Variants of an antibody Fv against a HEPN domain-containing protein

The target was a HEPN domain-containing protein: MKPKSQKLIAKAQESYQAAQVLNEQGFYDFAASRAYYGMFYIAEAFLWEQDLTFSSHGAVIAAFGRDIAKKWIVPLEFHRFLINAQNKRATADYSVDDDLKITDVEVEILLDHCQQFISFATENL

The starting Fv, numbered sequentially along each chain, was: VH: QVQLVQSGAEVKKPGSSVKVSCKASGGTSKNYSASWVRQAPGQGLEYLGEVAALFGKTNYNKKFKGRVTITADKSTSTAYMELSSLRSEDTAVYYCARTEPSKDPDEEGKQYWGQGTMVTVSS VL: DVVMTQSPLSLPVTLGQPASISCRSSQSLEDFKGNSYLNWFQQRPGQSPRRLIYKASTRDSGVPDRFSGSGSGTDFTLKISRVEAEDVGVYYCMQDLHAPATFGQGTKLEIK

A model of the two together, with the target as the first chain:
């Protein structure tokens, strides 16, 4: 495992812990955002092991799907998890519509997915 | 330019195994996927499986039920396909293909093909 | 396994005329982002396969622009705008969304 990948996994663990605290305090929008970043840093870690870096979230997510999930390095569903998390983060960061508010149930799902990303990277990188 | 060179033709008896090699020359990345495809005489293409070389992660066509083993040796840029418990219907040309990652996330990487390896299974 | 069905299986074409090959899959090849994972391959006589098209419509590097792919979901088409002598061979569609990857039966293109 490359040093930058180790740092990305550590940053993902920190983001996960932050998301748990925010969830416990009822800050579901912020918790969703932190859970997304936890998964995003793991995606970057897998890509960095392949000497790939990208300057946008969209590029990282697309490459994670093409080079990691489609190649069965992680479960294919992890790509879907990451895209769903990005969509929830976008809603959480920018929407003031109460019908689009992130629920505690949705945060628990994002936290579970984030934990799966971190566990998988720790075991397989 | 990457060239893939496969090991030579083989004649095998039923029940034995064959291991075909596929060596890349001129390749720049240890990060690639190696796929194996076969073609029985006069027939179409059939997927066997692939390996993500950097991680050693494999995916196999379940039709072969564990008779296929695909590996990659990153130090030699060589991928291998081993087919065990050979049957006469395994007589085919076996091709390797290598796909390297693209720096553009919206594009597939370049794909290279070996020359093929004839494997004949006969008593 | 996803069944890939090509039509026609034999395609005699007059040199310089267009050619069209159809491919249908038994399951959608579209991912949740709308990309269709349908590939087209060419195999010239006595040669290894060569990828022509990926993601239904994107030409691979070095493939002449007379080759084009179209379609989405379950129905796909490869077109050659003007057939040249070097285009003789067998064309395969292939899906790589659903494991295992599967090929169509092939379409043999001949100059009549």
């Amino acid at each position: 495992m490359k040093p930058k990948s180790q740092k990305l996994i550590a940053k993902a663990q920190e983001s996960y812990q932050a998301a748990q605290v925010l969830n416990e305090q009822g800050f579901y929008d912020f918790a969703a955002s932190r859970a997304y970043y936890g998964m995003f840093y793991i995606a970057e870690a897998f890509l960095w092991e392949q000497d790939l870096t990208f300057s946008s979230h969209g590029a990282v997510i697309a490459a994670f799907g093409r080079d990691i999930a489609k190649k069965w390095i992680v479960p294919l569903e992890f790509h879907r998890f990451l895209i769903n998390a990005q969509n929830k983060r976008a809603t959480a960061d920018y929407s003031v519509d109460d019908d689009l508010k992130i629920t505690d149930v949705e945060v628990e799902i994002l936290l579970d997915h984030c934990q799966q990303f971190i566990s998988f990277a720790t075991e397989n990188l | 330019q990457v060239q893939l060179v496969q090991s030579g033709a083989e004649v095998k008896k039923p029940g034995s195994s064959v291991k075909v090699s596929c060596k890349a020359s001129g390749g720049t990345s240890k990060n690639y996927s190696a796929s194996w495809v076969r073609q029985a005489p006069g027939q179409g293409l059939e997927y066997l499986g692939e390996v993500a070389a950097l991680f050693g992660k494999t995916n196999y066509n379940k039709k072969f039920k564990g008779r296929v083993t695909i590996t990659a040796d990153k130090s030699t840029s060589t991928a291998y396909m081993e087919l065990s418990s050979l049957r006469s219907e395994d007589t085919a040309v076996y091709y390797c293909a290598r796909t390297e990652p693209s720096k553009d996330p919206d594009e597939e990487g370049k794909q290279y093909w070996g020359q093929g390896t004839m494997v004949t299974v006969s008593s | 396994d996803v069944v890939m069905t090509q039509s026609p299986l034999s395609l005699p074409v007059t040199l310089g005329q267009p050619a069209s090959i159809s491919c249908r899959s038994s399951q959608s090849l579209e991912d949740f982002k709308g990309n269709s994972y349908l590939n087209w391959f060419q195999q010239r006589p006595g040669q290894s396969p060569r990828r022509l098209i990926y993601k239904a419509s994107t030409r691979d590097s070095g493939v002449p622009d007379r080759f084009s792919g179209s379609g989405s979901g379950t129905d796909f088409t490869l077109k050659i705008s003007r057939v040249e002598a070097e285009d003789v061979g067998v064309y395969y569609c292939m899906q790589d969304l659903h494991a295992p990857a599967t090929f169509g039966q092939g379409t043999k293109l001949e100059i009549k």

All structures and binding outcomes here were computed from modelled interfaces, and none was measured.

Once heavy P105->V was introduced into CDR-H3, the predicted interaction with the target stayed about the same. Neither the start nor this candidate could be placed reliably on the target, so there were no contacts to compare. The start remained the incumbent.

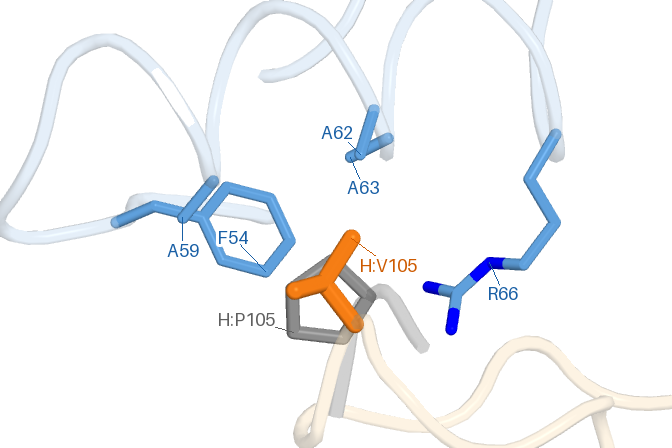
Heavy P105->V with target F54, A59, A62, A63 and R66, showing the old side chain in gray, the new in orange and target residues in blue. The close-ups each come from a single predicted structure, whose polar contacts are dashed; some don't hold up in repeat predictions, and the text doesn't count them.

Taken on its own, heavy N31->S in CDR-H1 appeared to favor predicted binding. The Fv now settled into a credible pose, with the smaller serine resting against target Q50. Without a reliable earlier pose, the reason for the gain stayed unclear. This candidate became the incumbent.

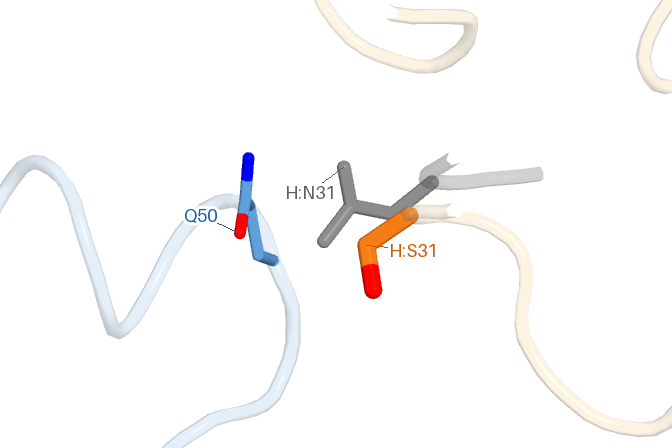
Heavy N31->S beside target Q50.

In the heavy L54->V variant, modelled recognition of the target was better. This CDR-H2 leucine had touched target E49 and Q50, whereas valine touched only E49. Meanwhile, heavy S31 gained a hydrogen bond to the target Q50 backbone, and heavy P101 met target L52. The shorter side chain may have let neighboring loops sit closer. Valine was carried forward.

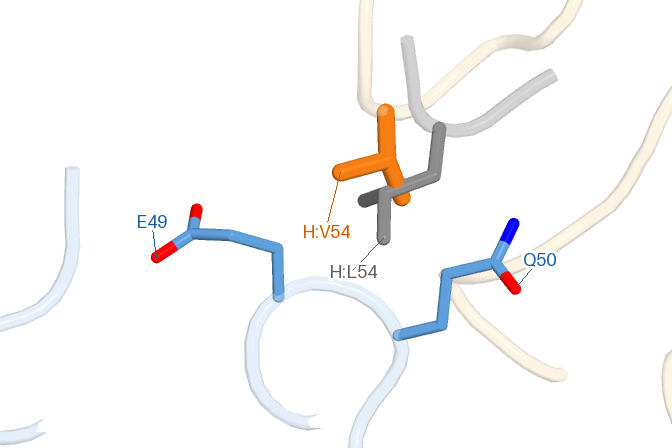
Heavy L54->V beside target E49 and Q50.

The candidate combining heavy S31->N and Q111->Y was predicted to bind on par with the incumbent. Asparagine kept serine's packing and backbone hydrogen bond at target Q50 and added a hydrogen bond to target D51. Heavy 111, in CDR-H3, made no lasting contact as either residue. Elsewhere, heavy T99 hydrogen-bonded to target K71, heavy P101 reached target Q50, and heavy E108 formed a salt bridge with target K70. However, heavy P105 left target A63 and light F32 left target I83, perhaps offsetting those gains. Neither mutation was kept.

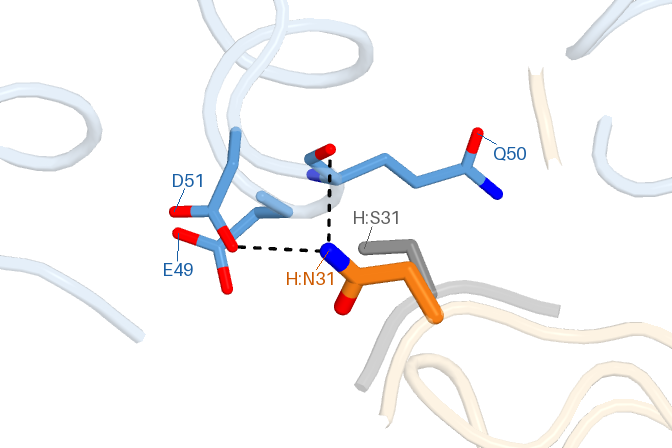
Heavy S31->N with target E49, Q50 and D51.

When it came to heavy S31->A with heavy D106->Y, computed binding got better. Alanine still lay against target Q50 but gave up the hydrogen bond. In CDR-H3, an aspartate that had only grazed target R66 became a tyrosine packed against target A62. Covering that small nonpolar side chain with a ring could have helped, though neither mutation was tested alone. Both entered the incumbent.

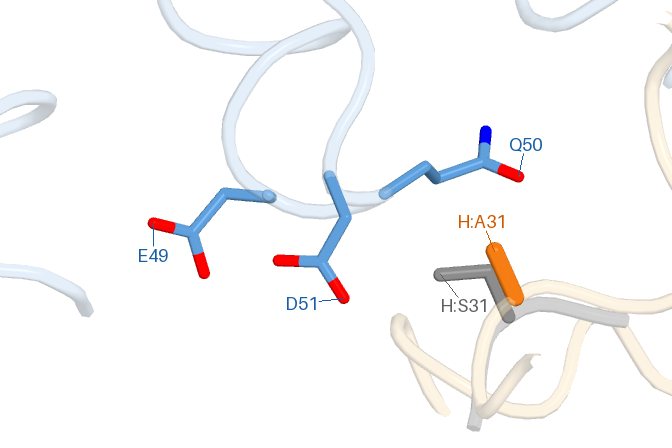
Heavy S31->A with target E49, Q50 and D51.

Heavy A52->Y with heavy Y106->G amounted to a large downgrade in predicted binding. Heavy A52, in CDR-H2, had nestled against target I73, and heavy Y106 against target A62; now no dependable pose emerged. Tyrosine may have been too bulky at heavy 52, while glycine removed a ring and may have loosened CDR-H3. Either could have been responsible, and both were dropped.

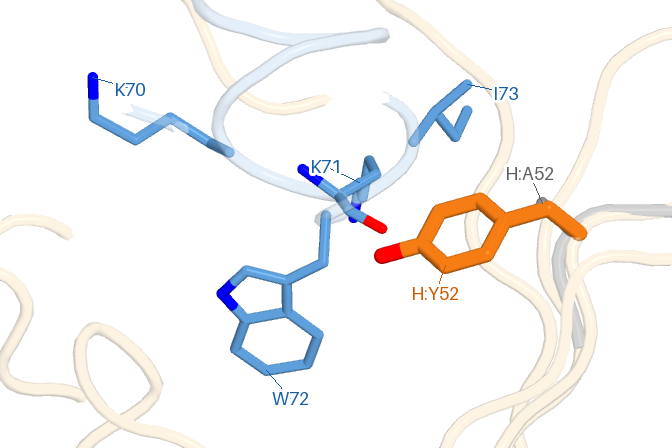
Heavy A52->Y, laid onto the earlier design's pose, with target K70, K71, W72 and I73.

Once light K33->D and Y37->D were introduced into CDR-L1, the modelled interaction strengthened. Light K33 had leaned on target I83, while its replacement only brushed target A62, H79 and I83. Light D37 preserved tyrosine's contact with target K70 and added a salt bridge to it. Light F32 lost target I83, and both it and light L97 gained target L76. Pairing an acid with the target lysine was a plausible benefit, but removing light K33 might also have mattered. This candidate became the incumbent.

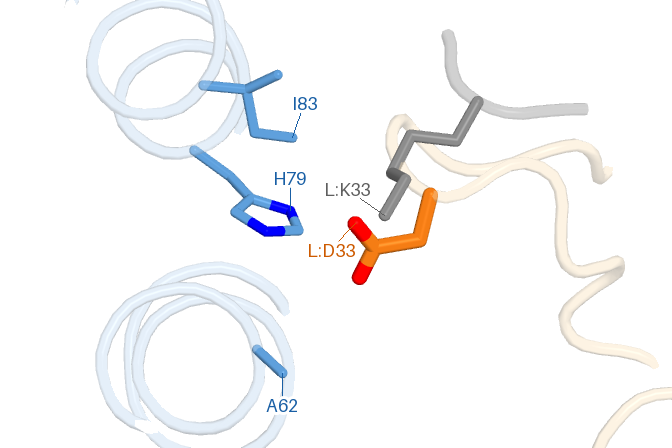
Light K33->D with target A62, H79 and I83.

By itself, light D33->Q appeared neutral for predicted binding. The longer, uncharged glutamine packed against target H79 and I83, which aspartate had scarcely reached. This suggested that a negative charge was not essential here. The incumbent kept light D33.

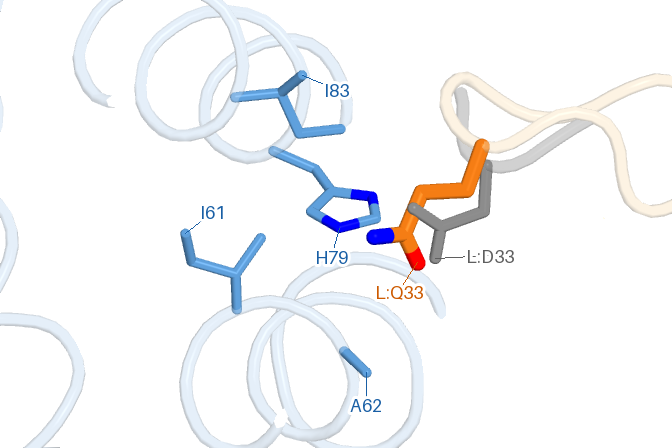
Light D33->Q with target I61, A62, H79 and I83.

In the heavy E108->D variant, computed recognition was intact. Both acids at this CDR-H3 position made only glancing contact with target R66, so shortening the side chain probably had little to disturb. The incumbent stood.

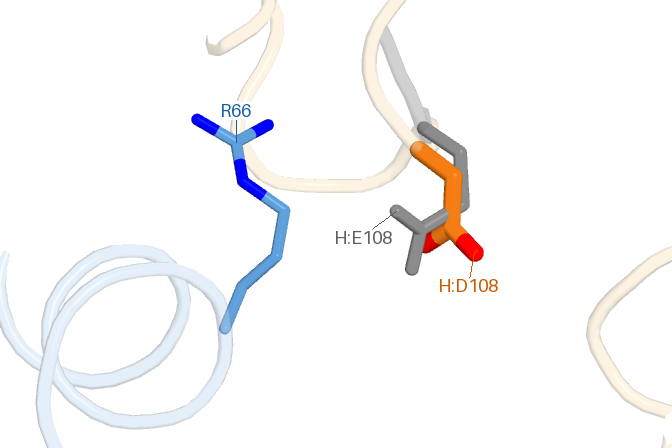
Heavy E108->D beside target R66.

Light A99->L, in CDR-L3, gave a candidate expected to bind about as tightly as the incumbent. Leucine lay against target W72 just as alanine had, and heavy N59 gained a hydrogen bond to the target K71 backbone. A methyl group apparently sufficed beside the tryptophan ring, and alanine stayed.

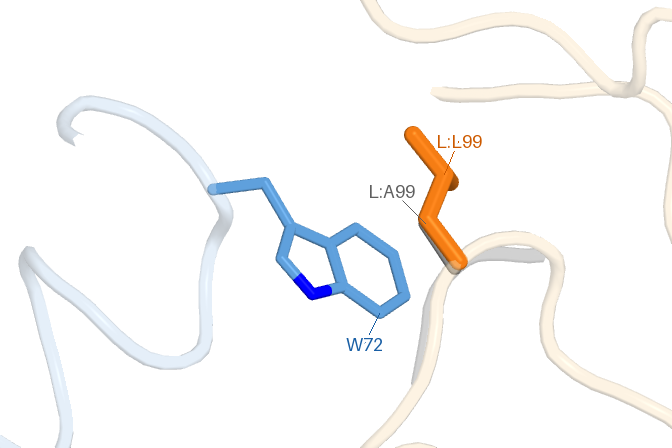
Light A99->L beside target W72.

As for light D33->L, predicted binding stayed where it was. Leucine turned aspartate's marginal contacts with target A62, H79 and I83 into fuller packing, yet was not adopted. Acidic, neutral polar and hydrophobic residues had now fared alike here, a reminder that extra contact need not improve a design.

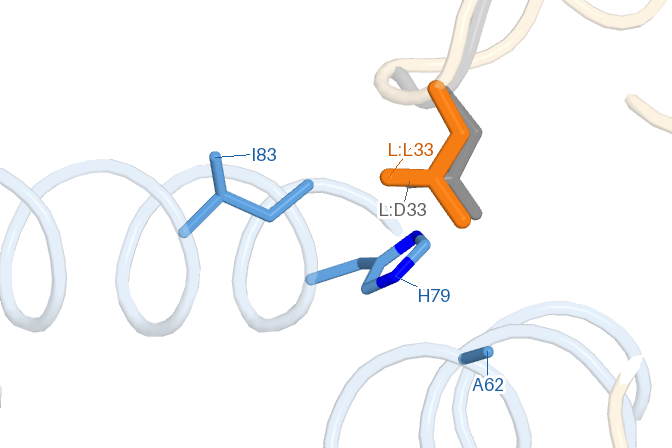
Light D33->L with target A62, H79 and I83.

Heavy K103->W with heavy D104->Y, both in CDR-H3, was a downgrade to modelled binding. Lysine had skimmed target D51, L52 and F54, whereas tryptophan settled on L52. Heavy 104 kept its backbone hydrogen bond to target R66, but heavy P105 lost target A63. The bulky rings may have shifted the loop, or the lost charges may have complemented target D51 and R66. The effects could not be separated, and the pair was discarded.

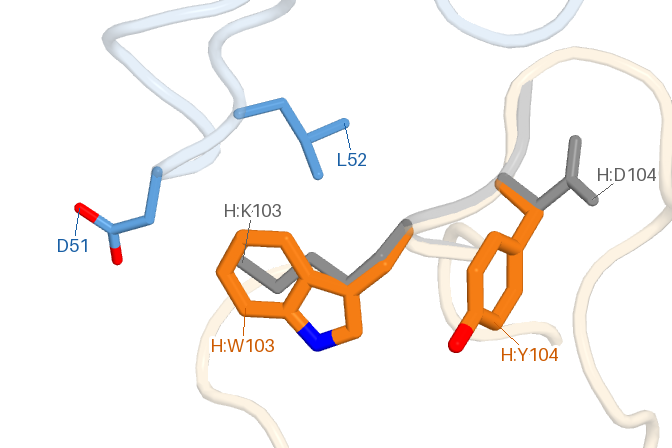
Heavy K103->W and D104->Y with target D51 and L52.

Once heavy P105->V and Y106->Q were introduced, the predicted interaction persisted essentially unaltered. Valine retained proline's contacts with target F54, A59 and A63, adding target A62 and a backbone hydrogen bond to target R66. Glutamine surrendered tyrosine's hold on target A62 and barely reached R66, while light D31 stopped packing against target K70. Valine may have compensated for the missing ring. The incumbent was retained.

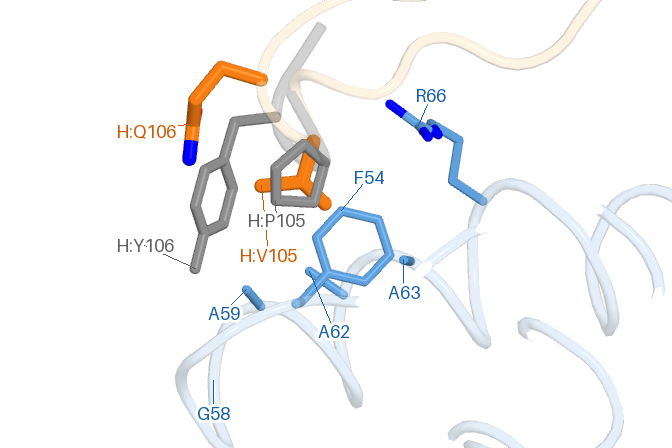
Heavy P105->V and Y106->Q with target F54, G58, A59, A62, A63 and R66.

Taken alone, light D96->E in CDR-L3 appeared neutral for computed binding. Both acids stayed at the fringe of target K70 and W72, so the extra length bought no closer contact. Light D37 lost its packing against target K70 without evident cost. The mutation was left behind.

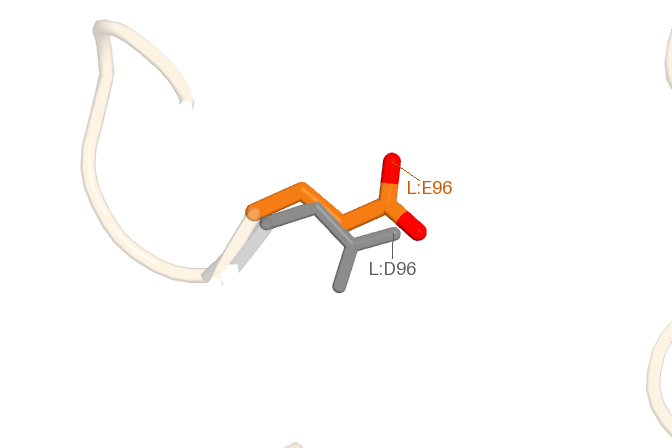
Light D96->E, with no target residue close enough to be drawn.

In the light F32->M variant, predicted recognition was poorer. The CDR-L1 phenylalanine had spanned target L76, E77, H79 and R80. Methionine kept target H79 and R80 and picked up I83, but lost L76 and E77. A broad, rigid ring probably covered this helical surface better than a flexible chain. Phenylalanine stayed.

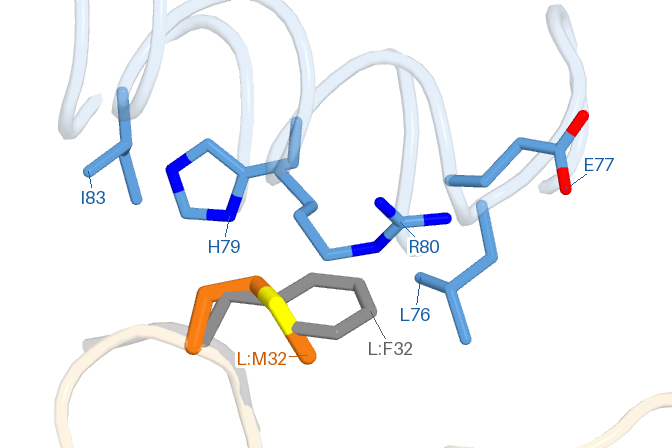
Light F32->M with target L76, E77, H79, R80 and I83.

The best design overall carried heavy N31->A, L54->V and D106->Y with light K33->D and Y37->D. It had a confidently modelled interface and was predicted to bind far better than the start.

Its sequence was: VH: QVQLVQSGAEVKKPGSSVKVSCKASGGTSKAYSASWVRQAPGQGLEYLGEVAAVFGKTNYNKKFKGRVTITADKSTSTAYMELSSLRSEDTAVYYCARTEPSKDPYEEGKQYWGQGTMVTVSS VL: DVVMTQSPLSLPVTLGQPASISCRSSQSLEDFDGNSDLNWFQQRPGQSPRRLIYKASTRDSGVPDRFSGSGSGTDFTLKISRVEAEDVGVYYCMQDLHAPATFGQGTKLEIK

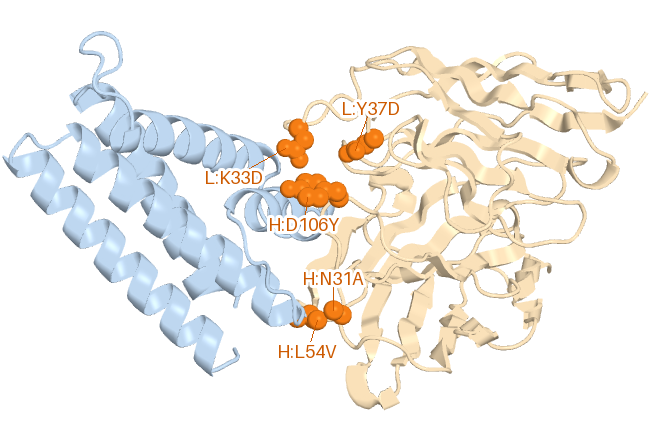
The whole final complex, with the target in pale blue, the binder in pale orange and side chains that differ from the start as orange spheres.

Against this target, the predictions favored nonpolar packing alongside acids placed at target K70, where light D31 and D37 both formed salt bridges. On the nearby helix, they preferred an aromatic ring to methionine at light 32. Target W72 was surrounded by heavy E50, heavy N59 and light A99, with a backbone hydrogen bond from light L97. Heavy F55, though never varied, covered a broad patch that included target F46, I68, I73 and L125.

Around that patch, the favored design used compact residues: alanine at heavy 31 and 52, and valine at heavy 54. Its CDR-H3 held target R66 through backbone hydrogen bonds from heavy S102, D104 and E107. Heavy 105 and 106 covered target F54, A59, A62 and A63, with proline and tyrosine or valine and glutamine serving about equally.

The predictions tolerated varied chemistry at light 33, alanine or leucine at light 99, and either acid at heavy 108 and light 96. They argued against giving up the light F32 ring, against replacing both charges at heavy 103 and 104 with large aromatics, and most strongly against combining bulk at heavy 52 with glycine at heavy 106.